Side-chain replacements in a minibinder against a Providencia antirestriction protein

The target is an antirestriction protein from Providencia, and this sequence may be just one domain of it: MITSPNGFMDDVSAQEAGIIVTLMMLSHFSFVTYEKGHEAECERISAYFHQLRDFIFTLPTGSQTKILNAID

The site is mostly helical, a stretch of aliphatic and aromatic side chains with some polar and charged ones among them. The binder is a 75-residue, three-helix miniprotein that starts as: MSKFDPEKVKKLIKIAKSFKKDYIRFLRENPDSFSEEEIKTIKRLMRLAIPFFSNPGPFTPEKAAIFSRLLKKIR

In the starting model, binder helix 1 lies against target Phe29, Tyr48 and Phe55, helix 2 covers target Ala14, Gly18, Val21 and Met25, and helix 3 reaches target Phe8 and Met24. Every structure and every change in binding described here is a computed prediction, with nothing measured. Each variant makes one replacement in the current lead, initially the starting design, and is compared with that lead.

1. V9T, in helix 1, leaves predicted binding unchanged. Valine only grazes target Phe55, and the similarly shaped threonine does the same. A hydroxyl seems to make little difference at such a marginal contact, and the lead keeps Val9.

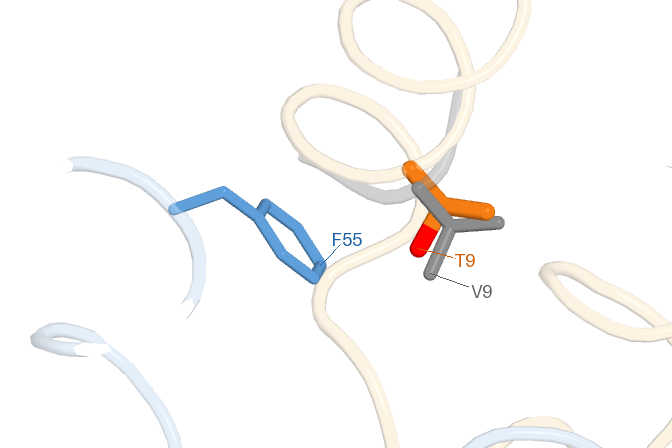
V9T beside target Phe55, with the old side chain in gray, the new one in orange and the target in blue. Throughout, dashed lines are the polar contacts of just the one model drawn; only those that persist from model to model count as bonds in the text.

2. With K8E, also in helix 1, the variant ranks about level with the current lead. Lysine and glutamate both rest against target Phe55 and Thr58. Since the charge can be reversed, the contact probably depends on the methylene groups they share. Lys8 stays.

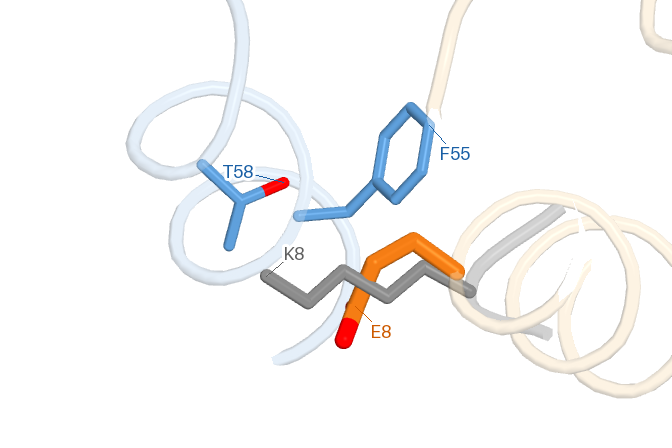
K8E with target Phe55 and Thr58.

3. R75Q, at the binder's C-terminus, makes no real difference to predicted binding and is not kept. Neither arginine nor glutamine has a lasting contact with the target, so there is presumably little for the missing charge to affect.

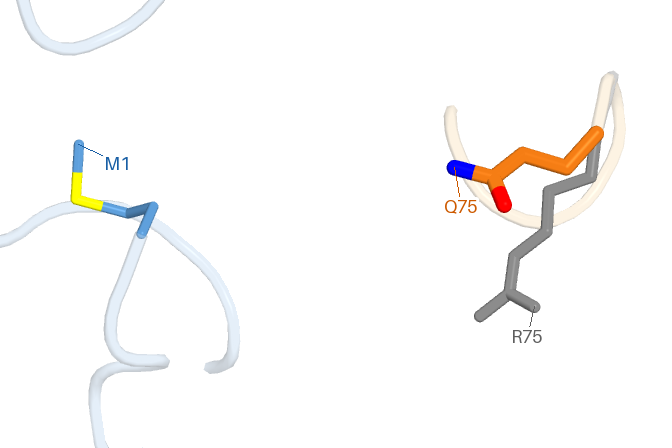
R75Q shown with target Met1.

4. For F4V, in the N-terminal loop, predicted binding is unchanged. The phenylalanine spreads over target Gln15, Ile19, Leu59, Pro60 and Ser63, whereas valine touches Phe55 and Leu59. The ring's broad footprint may be worth less than it looks, or new contacts elsewhere, such as binder Leu12 against target Leu52, may compensate. The lead retains Phe4.

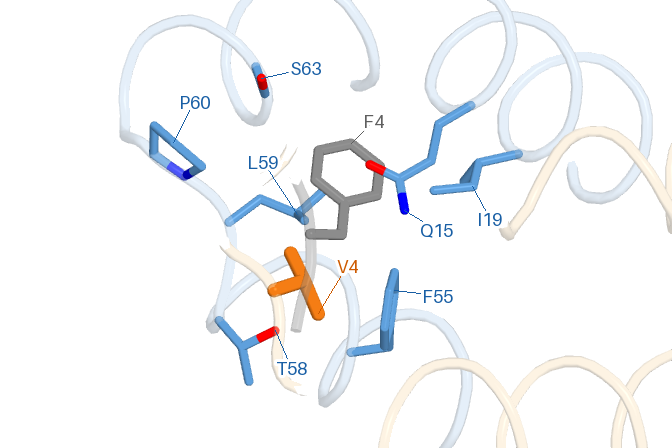
F4V among target Gln15, Ile19, Phe55, Leu59, Pro60 and Ser63.

5. F67I, in helix 3, ranks about the same as the current lead. Phenylalanine touches target Phe8 and Val21, and isoleucine keeps only Val21. Binder Phe59 also leaves target Phe8, while gaining a backbone hydrogen bond to target Val12. An aliphatic side chain appears adequate here, but the replacement is not carried forward.

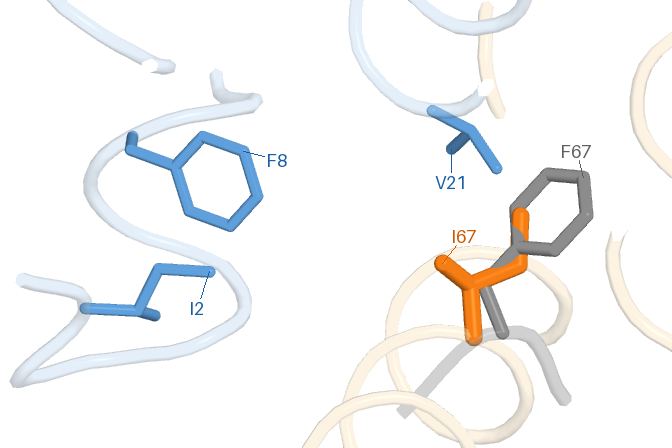
F67I with target Ile2, Phe8 and Val21.

6. The F59W variant, altered in the loop between helices 2 and 3, is predicted to bind more weakly. Phenylalanine sits among target Phe8, Val12, Ala14 and Ala17. Tryptophan gives up Phe8, adds Met9 and Ser13, and hydrogen bonds to the Met9 backbone. Elsewhere, binder Ala49 leaves target Gly18 and binder Phe19 loses its backbone hydrogen bond to target Tyr48, but both losses also occur with the neutral R75Q. The larger ring may simply fit less comfortably despite its new contacts, and Phe59 stays.

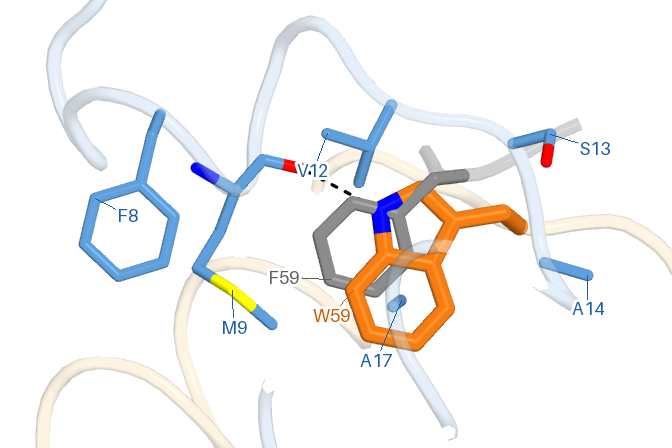
F59W among target Phe8, Met9, Val12, Ser13, Ala14 and Ala17.

7. F52H, in helix 2, leaves predicted binding where it was. Phenylalanine covers target Ala14 and Gly18. Histidine keeps Ala14, loses Gly18 and forms a backbone-to-backbone hydrogen bond with target Gln15. This may be an even trade of nonpolar contact for a polar one, and it is not adopted.

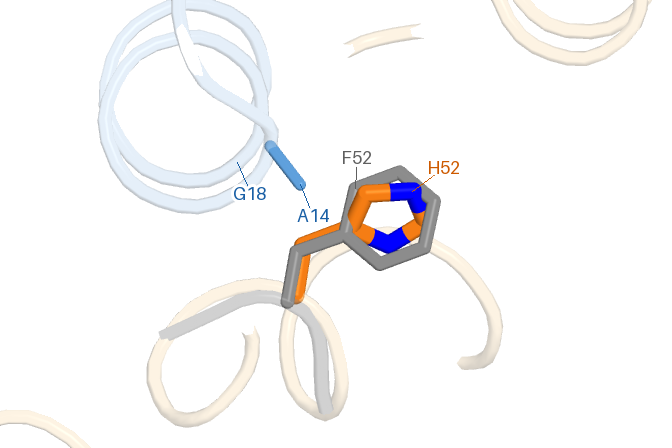
F52H against target Ala14 and Gly18.

8. With F52L, at the same position, predicted binding is improved. Leucine keeps the ring's contacts with target Ala14 and Gly18 and also reaches Ala17. These small residues let a neighboring helix come close, and a flexible, helix-favoring leucine plausibly fits against them better than a rigid ring does. This variant becomes the current lead.

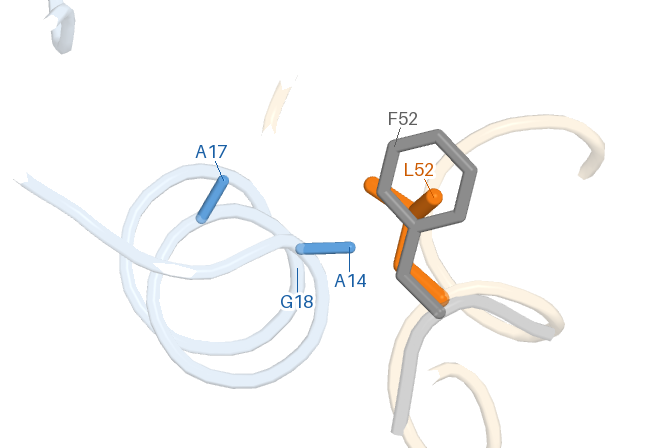
F52L against target Ala14, Ala17 and Gly18.

9. I74L, near the C-terminus, ranks lower than the current lead and is dropped. Both isomers lean on target Met25. Binder Ile42 also picks up Met25, while the salt bridge between binder Asp22 and target Arg44 disappears. That loss could contribute, but the contacts at position 74 itself do not explain the result.

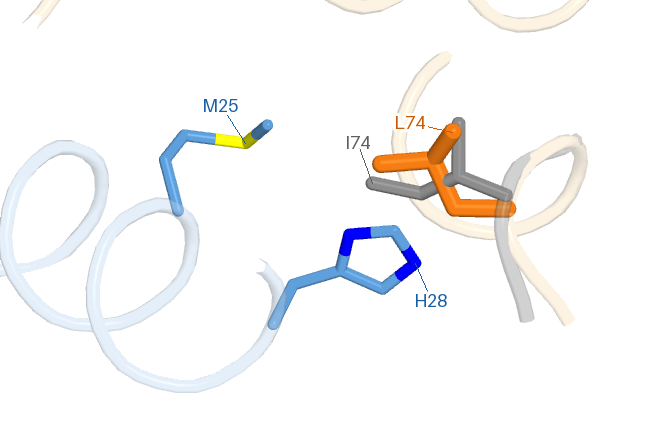
I74L with target Met25 and His28.

10. Predicted binding is reduced by F53I, in helix 2. Phenylalanine lies over target Gly18 and Ile19, with a backbone hydrogen bond to target Gln15, and isoleucine retains only the Gly18 contact. In the following loop, binder Asn55 and Gly57 both lose their hold on target Ala14. A shorter, beta-branched side chain probably cannot span this patch and may shift the loop, so Phe53 remains.

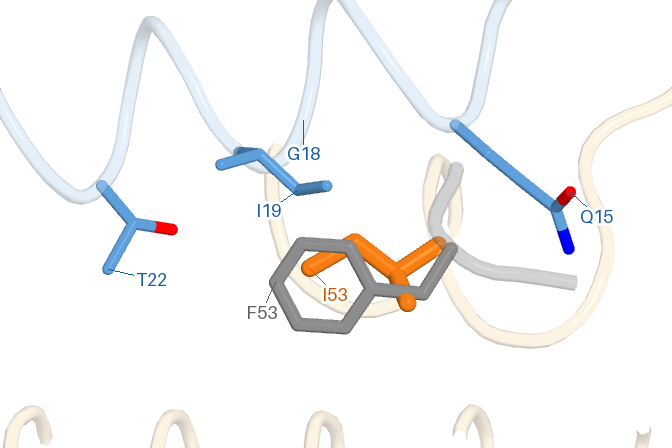
F53I with target Gln15, Gly18, Ile19 and Thr22.

11. The L12A variant, altered in helix 1, is predicted to bind more tightly. Leucine touches target Ile19 and Phe55, and alanine only Phe55. Other binder residues gain, however: Val9 meets target Phe55, Ile15 meets target Leu52, and Phe53 meets target Thr22. Removing bulk may let the helices settle better against the target, and alanine also favors helix formation. The current lead now carries F52L and L12A.

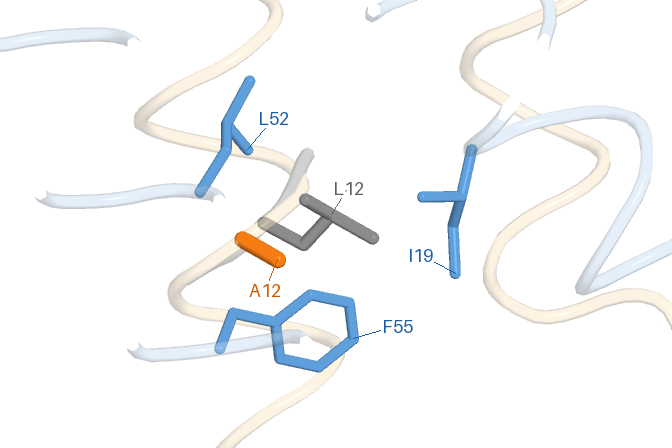
L12A with target Ile19, Leu52 and Phe55.

12. I74L, now made in the lead containing Ala12, leaves predicted binding unchanged. Either side chain again contacts target Met25, and binder Asn30 loses a hydrogen bond to target His38. The contrast with variant 9 suggests that a replacement's effect can depend on the rest of the design. Ile74 is retained.

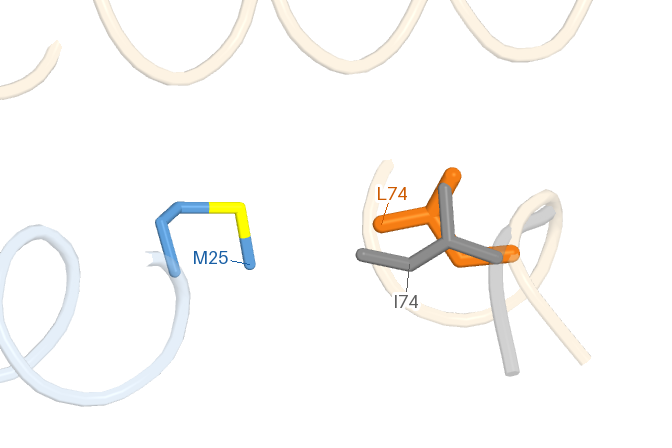
I74L beside target Met25.

13. L45I, in helix 2, ranks alongside the current lead. Isoleucine preserves leucine's contact with target Met25, and binder Ile42 joins in. The flexible methionine can presumably accommodate either shape, and the lead keeps Leu45.

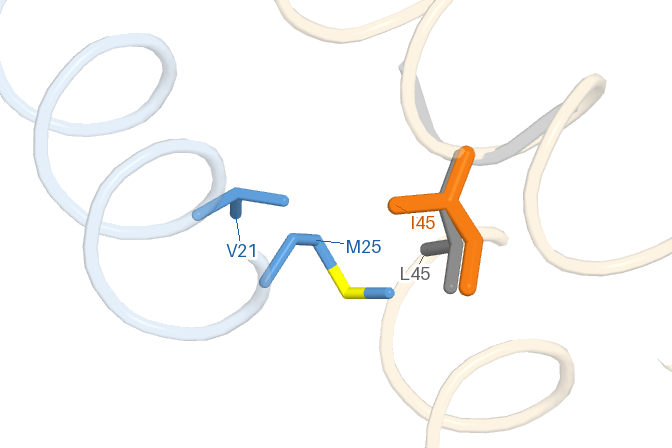
L45I with target Val21 and Met25.

14. With L52V, in helix 2, predicted binding is greatly reduced. In the current lead, leucine touches target Ala14 and Gly18, while valine reaches only Ala14. Farther away, binder Ser18 loses its hydrogen bonds to target Tyr48. Histidine also gives up Gly18, without penalty, so that loss alone is an unlikely explanation. Valine's short reach and its branching next to the helical backbone may together disturb how the binder sits. Binder Leu52 stays.

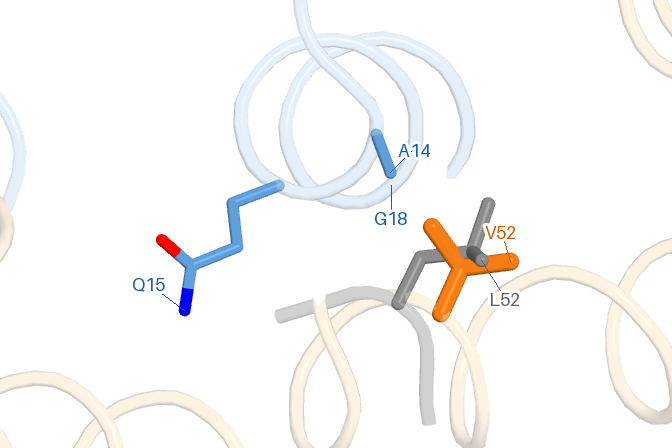
L52V against target Ala14, Gln15 and Gly18.

15. F19V, in helix 1, has no appreciable effect on predicted binding. Phenylalanine contacts target Thr22, Met25, Leu26, Phe29 and Tyr48, of which valine keeps Leu26 and Tyr48. New packing of binder Tyr23 against target His28 and binder Ala49 against target Gly18 may offset this, though the contacts do not fully account for the tolerance. The lead keeps Phe19.

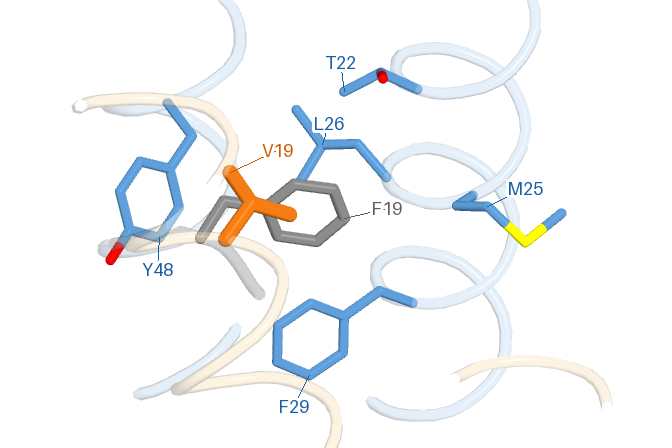
F19V among target Thr22, Met25, Leu26, Phe29 and Tyr48.

16. For I74V, near the C-terminus, predicted binding is unchanged. Valine maintains the contact with target Met25 and adds target His28, while binder Asn30 loses its hydrogen bond to target His38. The smaller hydrophobic residue seems sufficient but brings no advantage, and it is not kept.

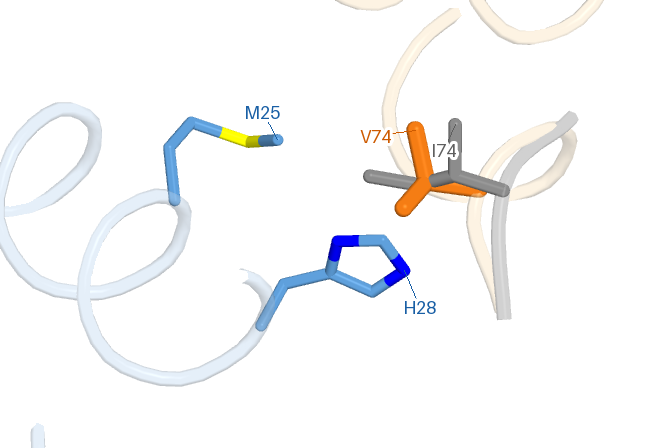
I74V with target Met25 and His28.

The best design overall is variant 11, which carries F52L and L12A. It ranks higher than the starting design, and its interface is predicted with confidence. Its sequence is: MSKFDPEKVKKAIKIAKSFKKDYIRFLRENPDSFSEEEIKTIKRLMRLAIPLFSNPGPFTPEKAAIFSRLLKKIR

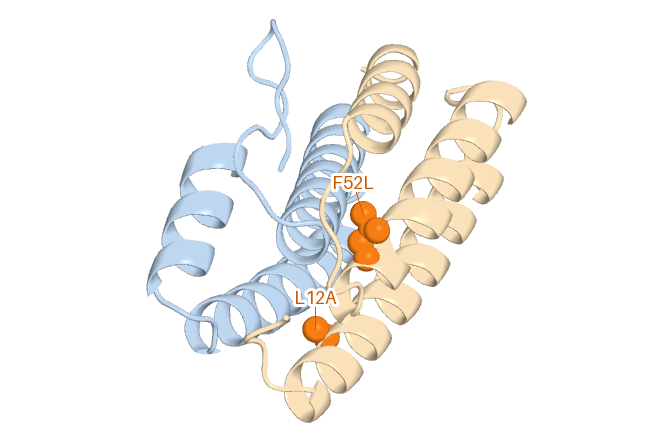
The final complex, with the target in pale blue, the binder in pale orange and the replaced side chains, binder Ala12 and Leu52, as orange spheres.

Against this target, the predictions favor nonpolar side chains of the right shape, most clearly around target Ala14, Ala17, Gly18 and Ile19. There they prefer leucine at binder position 52 over phenylalanine, histidine and especially valine, and they prefer phenylalanine over isoleucine at 53 and over tryptophan at 59. Opposite target Phe55, they favor a small alanine over leucine at binder position 12.

The rest of the modelled interface includes binder Tyr23 and Phe26 on target Phe29, hydrogen bonds from binder Ser18 and Asp22 to target Tyr48, and the Asp22 salt bridge to target Arg44. None of those binder residues is varied here, so their importance is inferred from the structure alone. Binder positions 4, 19 and 67 each accept a smaller hydrophobic residue, 45 accepts isoleucine and 74 valine, and the polarity or charge changes at 8, 9 and 75 are neutral. Leucine at 74 is neutral at best. What the predictions most clearly advise against is valine at 52, isoleucine at 53 and a larger ring at 59.